# Designing a nanobody against a Methylacidiphilum hydrogenase maturation protease

Our target was a hydrogenase maturation protease from Methylacidiphilum, possibly just one domain of it: MKGLIGGVGNIFFGDDGFGVEVIQSIRKTYYPPSPSLSIMDFGIRTVDLAFELTNGYDWAIIIDAVFLGNPPGRIYLLHPKDYPLNSSFHPHQMDIPSMLNFAGQLGSIPQQIYLIGCEPETIEEKIGLSSSVQQAVRHTANVLIKAIDCLLVDQSCIPTNEFWATFFSLSQVDNFYIEKS

Here is the starting nanobody, numbered sequentially along the chain: QVQLVESGGGLVQAGGSLRLSCAASGNISDIKYAGWYRQTPGSQRELVATIIGWSKNNAGNTNYVDSVKGRFTISGDNAKNTVYLQMSSLKPEDTAVYYCNLDAIDDDIDDVGNYWGQGTQVTVSS

Predicted structure:
Amino acid sequence: MKGLIGGVGNIFFGDDGFGVEVIQSIRKTYYPPSPSLSIMDFGIRTVDLAFELTNGYDWAIIIDAVFLGNPPGRIYLLHPKDYPLNSSFHPHQMDIPSMLNFAGQLGSIPQQIYLIGCEPETIEEKIGLSSSVQQAVRHTANVLIKAIDCLLVDQSCIPTNEFWATFFSLSQVDNFYIEKS
Amino acid sequence: QVQLVESGGGLVQAGGSLRLSCAASGNISDIKYAGWYRQTPGSQRELVATIIGWSKNNAGNTNYVDSVKGRFTISGDNAKNTVYLQMSSLKPEDTAVYYCNLDAIDDDIDDVGNYWGQGTQVTVSS
């Protein structure tokens, strides 16, 4: 099986760097790259992510800062259909649902796509994450490494919501929310 | 400070058995994840077995790499903060340094910590 883990966000805008920082954290663990797993930093280039999704992946994880109105540092596991349409703080950037629709018109995309989000504390023009979001990066990276280790040794099925939810329940004391899908 | 102490490694003949233990010390209220990994020189660390979703009220789910299924058993005693790897029908290819990895609720930092042991050598002779 072939998986994609992609991070999006603007590292020059505080906690909007969450997705990129998670990618940078886990990428070091998986060098040299496995042929069954792509770990990519897309930054603000959401059109590039749309094209990449058409490259024959069986599953994908998209990592992004997401404002849902919960305490800062809250980590979300979301299905694309449940992604909030009114939570964007980047009006010039294609939102994730629109990007996925565009990708589906470009070619075949995986049916198993999940979003990992983190509630930001601050979105302001500066480099660096708030303390709560930095902690969320560490927790998300740890969970992803464990899940990836299992997927790399057991290729028997495509990871589902239940698979990801099991792993994301491991790293939280109070900061994890699993959206039903 | 949470520290992991691994024991039970050593030299064994092919077809033999060993039991590895990993005991966590420190101020821990729960263990959420336990994993055994192994590494040979010049290779990346390989996952061997895990317990996922483990807590004081849940025995969790075990997972194994295919090469050890039916031969190795991971188990734990959450009340004693201890994880075991029972290894049977050992083969020369099982020779490696075995590492324990735990995620635990660490009451000294009021957060989940990820901890690694220093490793224990297992050598299986033909």

Every structure and outcome that follows was predicted by computer, and none has been tested at the bench.

## Step 1. G53A, D103V and V112I

We began with G53A in the binder's CDR2 and D103V and V112I in its CDR3, and predicted binding was greatly reduced. The variant could not be placed on the target with confidence. D103 had made a hydrogen bond to the target's N142 and a salt bridge with its K146, and valine can do neither. That was my first suspect, but G53 had grazed the target's L170 and V112 had rested against its S171, so added bulk there could also have mattered. The starting design remained our parent sequence, the one we built on.

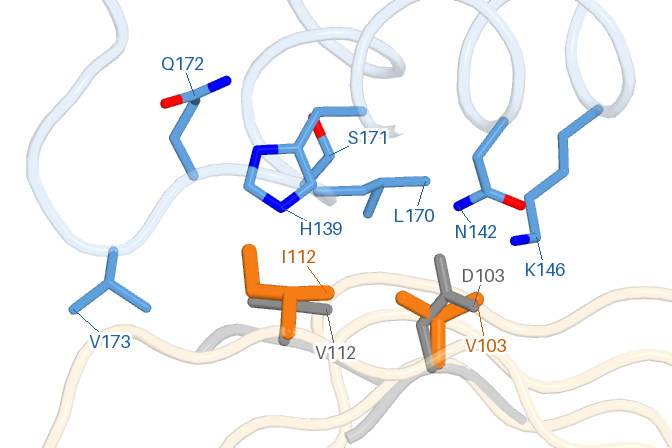
V112I and D103V overlaid on the parent's pose, with old side chains in gray, new ones in orange, and target residues including N142, K146 and S171 in blue. Throughout, dashed lines are the polar contacts of just the one model drawn; the text counts only contacts that most of the models share.

## Step 2. I52F

Next came a single CDR2 swap, I52F, and computed binding went down sharply. The isoleucine had sat against the target's T166 and F167. You might expect one aromatic ring to welcome another, yet with phenylalanine no reliable pose emerged. The contacts did not explain why, and we kept the isoleucine.

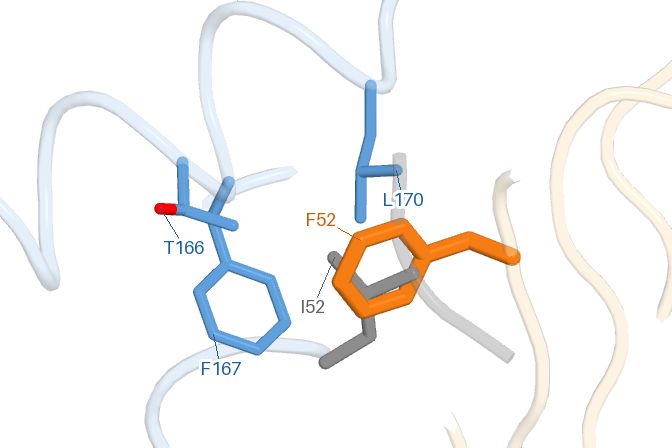
I52F with the target's T166, F167 and L170.

## Step 3. G53P, D103K and N114G

With G53P in CDR2 and D103K and N114G in CDR3, predicted binding was heavily reduced, and the binder's position became uncertain. Consider the charges: a lysine replaced the aspartate that had paired with the target's K146, plausibly turning attraction into repulsion. Meanwhile, glycine removed the side chain that had touched the target's N142, and proline restricted the CDR2 backbone. Any of these could have contributed.

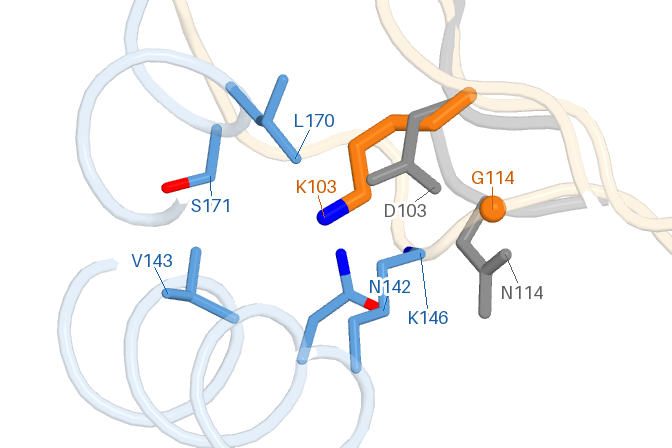
D103K and N114G overlaid on the parent's pose, near the target's N142 and K146.

## Step 4. G53D, D103N and D111N

The combination of G53D, D103N and D111N sent computed binding far down, leaving no dependable pose. The two CDR3 swaps looked gentle, since asparagine is about the size of aspartate. But it has no charge for a salt bridge with the target's K146, and it may have been a poorer partner for the target's Q135 and H139, to which D111 had hydrogen-bonded. G53D also put a charge near the target's greasy L170.

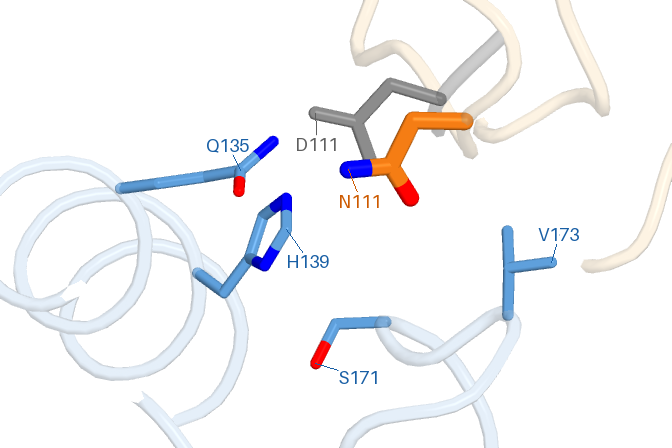
D111N overlaid on the parent's pose, near the target's Q135 and H139.

## Step 5. Y33Q, I52F and D111T

Here each CDR took a swap, Y33Q, I52F and D111T, and predicted binding was reduced by a wide margin. Again no trustworthy complex formed. Glutamine gave up the ring that had lain against the target's K146 and L170, and threonine gave up the carboxylate facing its Q135 and H139. Since I52F had already cost the pose by itself, we learned little about its companions.

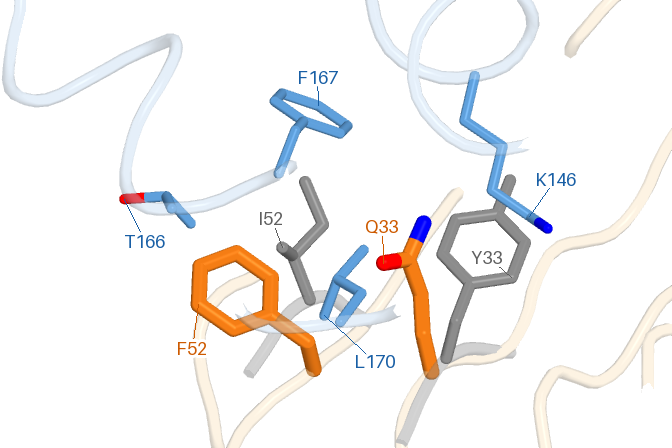
I52F and Y33Q overlaid on the parent's pose, with the target's K146, T166, F167 and L170.

## Step 6. D30N, Y33W and I52Y

D30N and Y33W in CDR1, together with I52Y in CDR2, drove computed binding down steeply. D30 had made no lasting contact with the target. The other swaps put larger rings where the binder had met the target's K146 and L170, and its T166 and F167. Perhaps the rings fitted poorly together, but with no credible pose to inspect, that stayed a guess.

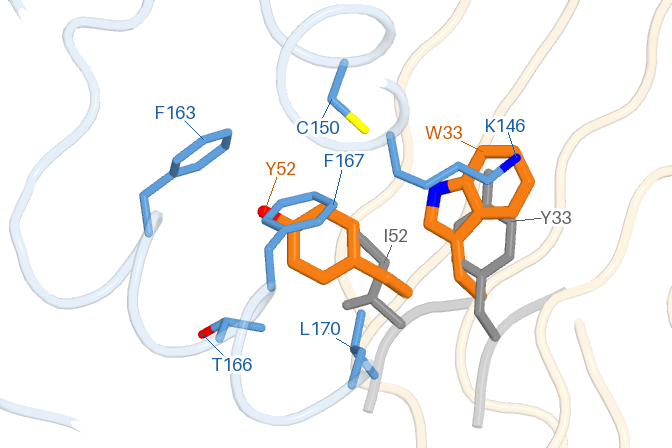
I52Y and Y33W with the target's K146, T166, F167 and L170.

## Step 7. Y33G, G53D and N114Y

For Y33G, G53D and N114Y, one in each CDR, predicted binding was again much reduced, and the binder found no settled position. Glycine stripped away the tyrosine's contact with the target's K146 and L170, and G53D brought back the charge near L170. In that company, we could not judge the new ring at binder position 114, which had faced the target's N142. The parent sequence was still the starting design.

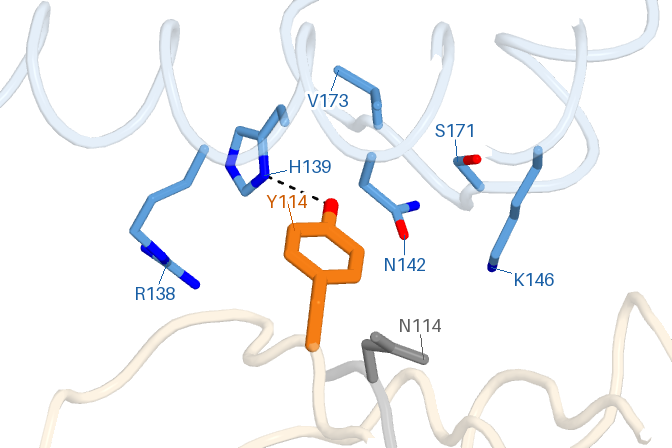
N114Y with the target's R138, H139, N142 and K146.

## Step 8. N114D

The lone CDR3 swap N114D improved predicted binding. The aspartate kept the asparagine's contact with the target's N142 and added a salt bridge with its K146. The pose shifted, and the binder's N101 gained a hydrogen bond to the same lysine. Notice how little changed: nearly the same shape, plus a negative charge. That charge probably helped by complementing the lysine. This variant became the parent sequence.

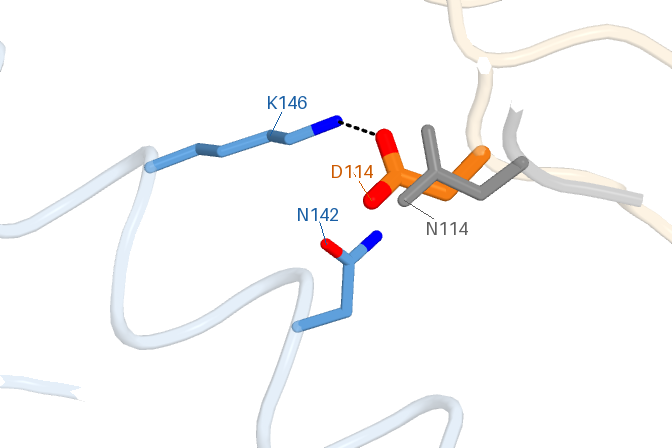
N114D with the target's N142 and K146.

## Step 9. Y33E, T50L and N101W

When Y33E, T50L and N101W went in, one per CDR, computed binding went down a long way, and the pose became unreliable. Another acid near the target's K146 might sound attractive, but it came at the cost of the tyrosine ring that had leaned on that lysine. Tryptophan replaced N101, which had just gained its hydrogen bond, and leucine added bulk where T50 had brushed the target's C150. We kept none of them.

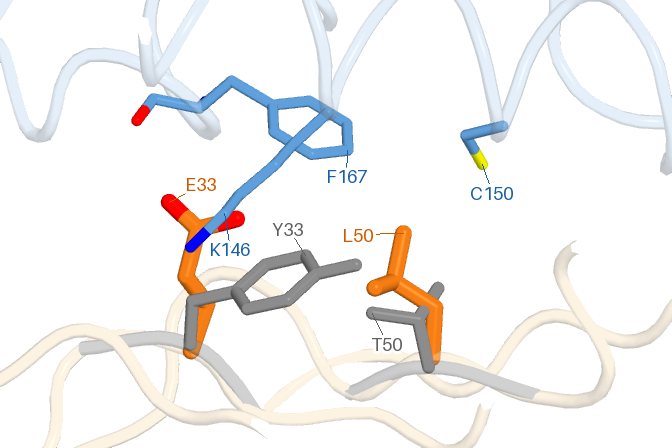
Y33E and T50L overlaid on the parent's pose, with the target's K146, C150 and F167.

## Step 10. Y33H, I52T and N101G

Predicted binding was strongly reduced by the set Y33H, I52T and N101G, which left no convincing pose. Each swap made a contacting side chain smaller. Histidine offered less ring to the target's K146, threonine offered less hydrophobic surface to its T166 and F167, and glycine had no side chain to hydrogen-bond with K146. The losses may well have added up.

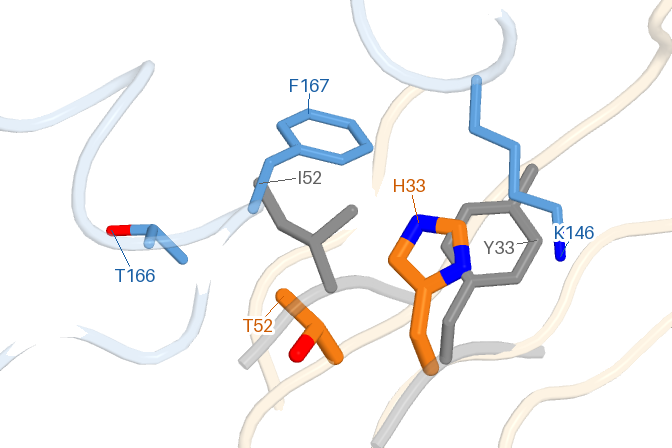
Y33H and I52T overlaid on the parent's pose, with the target's K146, T166 and F167.

## Step 11. K32T

With K32T alone, in CDR1, computed binding went down, though less drastically. The lysine had had no consistent partner, whereas the threonine touched the target's L170. The pose moved, and the binder's I105 and V112 both reached the target's V173. So we gained contacts and still lost ground, a result those contacts did not explain. K32 stayed.

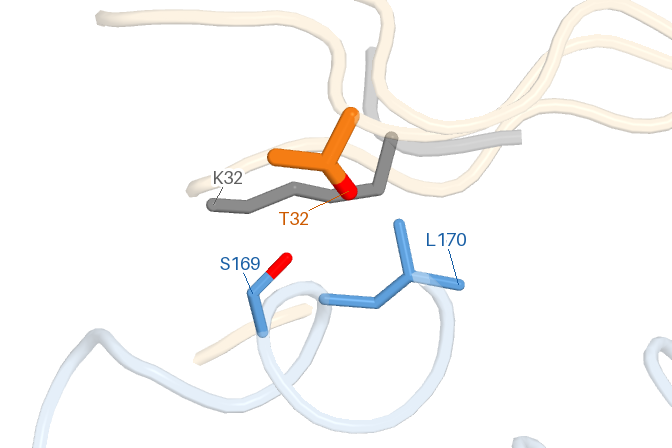
K32T with the target's S169 and L170.

## Step 12. K32Q, Y33N and D111Q

K32Q and Y33N in CDR1, with D111Q in CDR3, greatly reduced predicted binding. No clear binding position survived. K32 had held no regular contact, but Y33N removed the ring from the target's K146. D111Q replaced the acid that, in this parent sequence, had hydrogen-bonded to the target's Q135 with a longer, neutral amide. Either loss could have mattered.

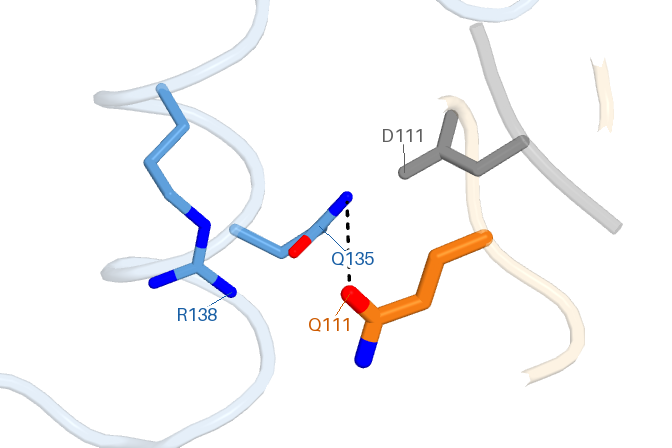
D111Q with the target's Q135 and R138.

## Step 13. K32F, G53R and D114S

After K32F, G53R and D114S, one in each CDR, computed binding went down severely, and the complex could not be modelled with confidence. Neither K32 nor G53 had been in regular contact with the target, and both became bulky residues of a very different character. Serine also gave up the salt bridge with the target's K146. We could not separate those effects, and the N114D variant remained the parent sequence.

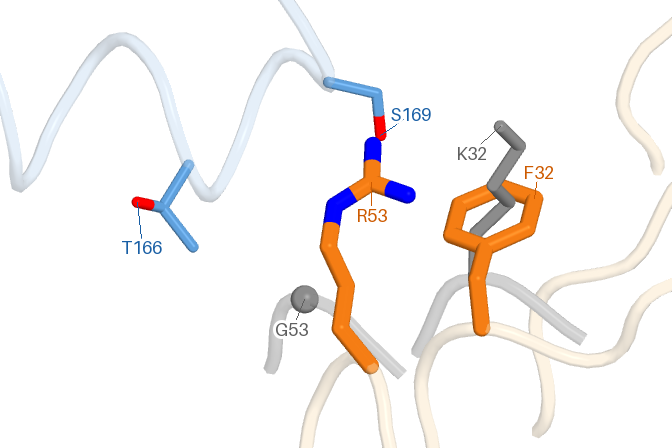
G53R and K32F overlaid on the parent's pose, near the target's T166 and S169.

## Step 14. T50A, I52W and D114W

Then came T50A and I52W in CDR2, with D114W in CDR3, and predicted binding was improved. Like the threonine before it, A50 only skimmed the target's C150. W52 kept the contacts with the target's T166 and F167, reached C150, and hydrogen-bonded to T166. W114 gave up the salt bridge with K146 but spread across the target's R138, H139 and N142. The pose shifted, and the binder's V112 regained the target's S171.

Why tryptophan at 52, after the result with phenylalanine? Its ring is broader and can donate a hydrogen bond, though the smaller residue at 50 may also have made room. At 114, a wide contact may have compensated for the lost charge. No swap was isolated, so the credit was shared, and all three entered the parent sequence.

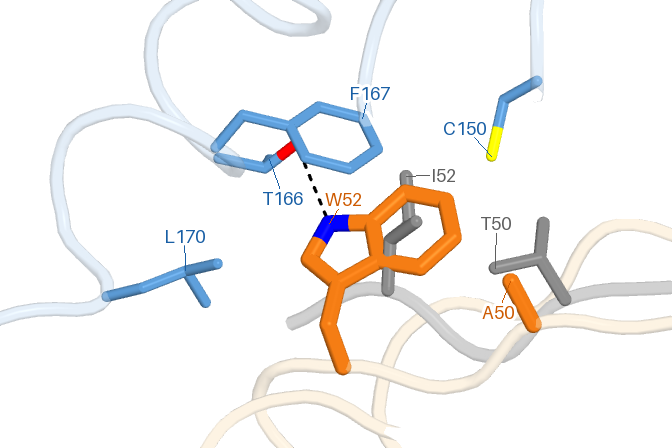
I52W and T50A with the target's C150, T166, F167 and L170.

## Step 15. D111A

D111A, by itself in CDR3, sent computed binding down sharply. The hydrogen bonds to the target's Q135 and H139 disappeared, and alanine found no stable contact in their place. In the framework, the binder's N63 traded its packing against the target's C150 for a hydrogen bond to that residue's backbone. This was good evidence that the aspartate's hydrogen bonds mattered, and we retained it.

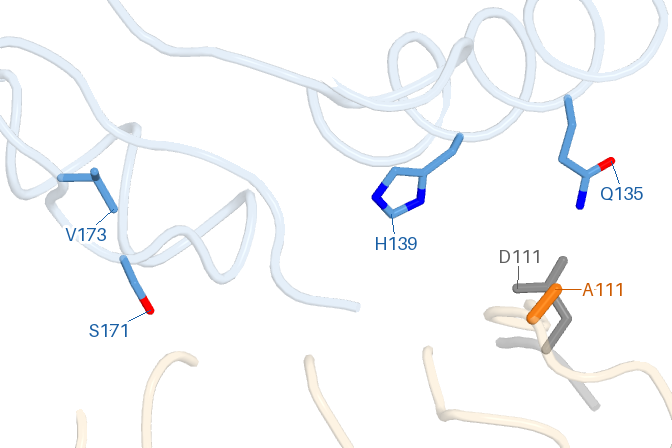
D111A with the target's Q135, H139, S171 and V173.

## Step 16. D103P

Predicted binding was drastically reduced by the CDR3 swap D103P, and the pose was no longer dependable. D103 had hydrogen-bonded to the target's N142 while lying against its K146 and forming a salt bridge with it. Proline could supply neither polar interaction and may also have distorted the loop. The aspartate stayed.

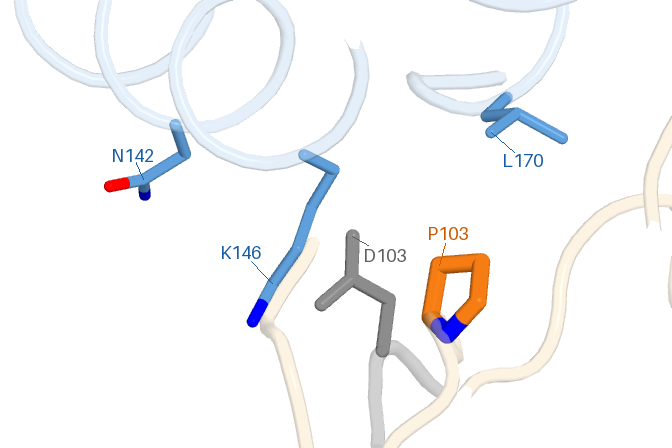
D103P with the target's N142, K146 and L170.

## Step 17. V112N

With V112N, also in CDR3, computed binding went down heavily, and no secure pose remained. The valine had nestled against the target's S171. A polar amide might seem a natural partner for serine, but the valine's compact, branched shape may have mattered more, either for that contact or for holding the loop beside D111. We kept the valine.

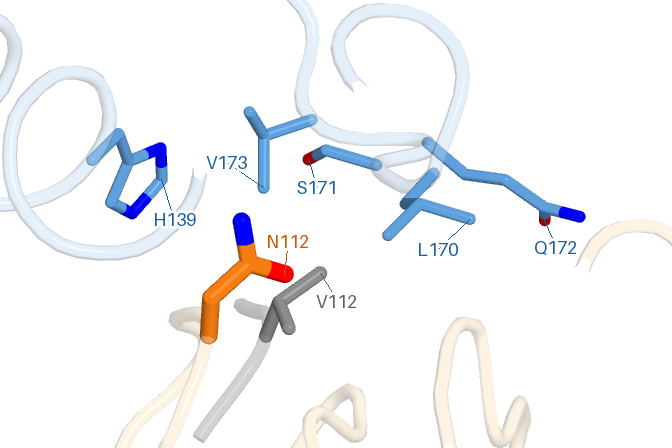
V112N overlaid on the parent's pose, near the target's H139, L170 and S171.

## What this target wants from a binder

The best design came from step 14 and differed from the start by T50A, I52W and N114W. Its predicted binding was greatly improved over the starting design, and its interface was modelled with confidence.

Here is its sequence: QVQLVESGGGLVQAGGSLRLSCAASGNISDIKYAGWYRQTPGSQRELVAAIWGWSKNNAGNTNYVDSVKGRFTISGDNAKNTVYLQMSSLKPEDTAVYYCNLDAIDDDIDDVGWYWGQGTQVTVSS

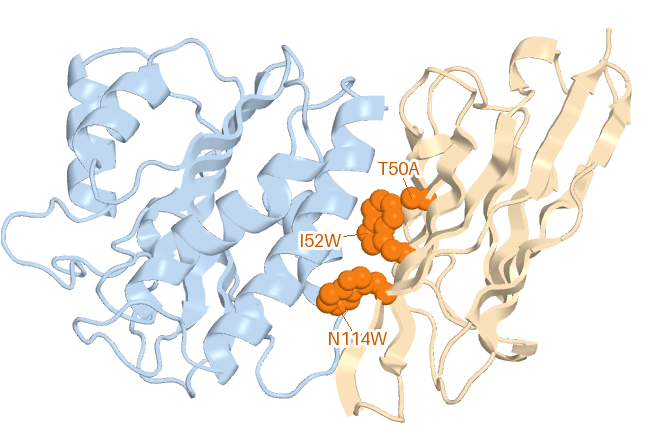
The whole final complex, with the target in pale blue, the binder in pale orange, and the side chains that differ from the start as orange spheres.

So what should you take away? The predictions favored short acidic side chains at two CDR3 positions: D103, facing the target's N142 and K146, and D111, facing its Q135 and H139. Between those patches, binder position 114 did well with aspartate, reaching the target's K146, and the best design used tryptophan there to cover R138, H139 and N142.

In CDR2, the predictions favored W52, alongside a small A50, against the target's C150, T166 and F167. In CDR1, Y33 lay against the target's K146, F167 and L170. Every variant that changed Y33 or G53 lost its pose, though always with other swaps present.

The framework contributed too, although we never varied these positions. The binder's Y37 hydrogen-bonded to the target's D149, Q44 to the backbone of Y31, and N63 to D154, while the binder's hydrophobic L47 and V65 covered the target's V153.

As for what to avoid, the predictions argued against removing either acid at 103 or 111, replacing V112 with asparagine, or replacing K32 with threonine. Nor did they reward just any ring at 52, since phenylalanine alone cost the pose. They favored keeping the polar anchors intact and adding well-fitted surface around them.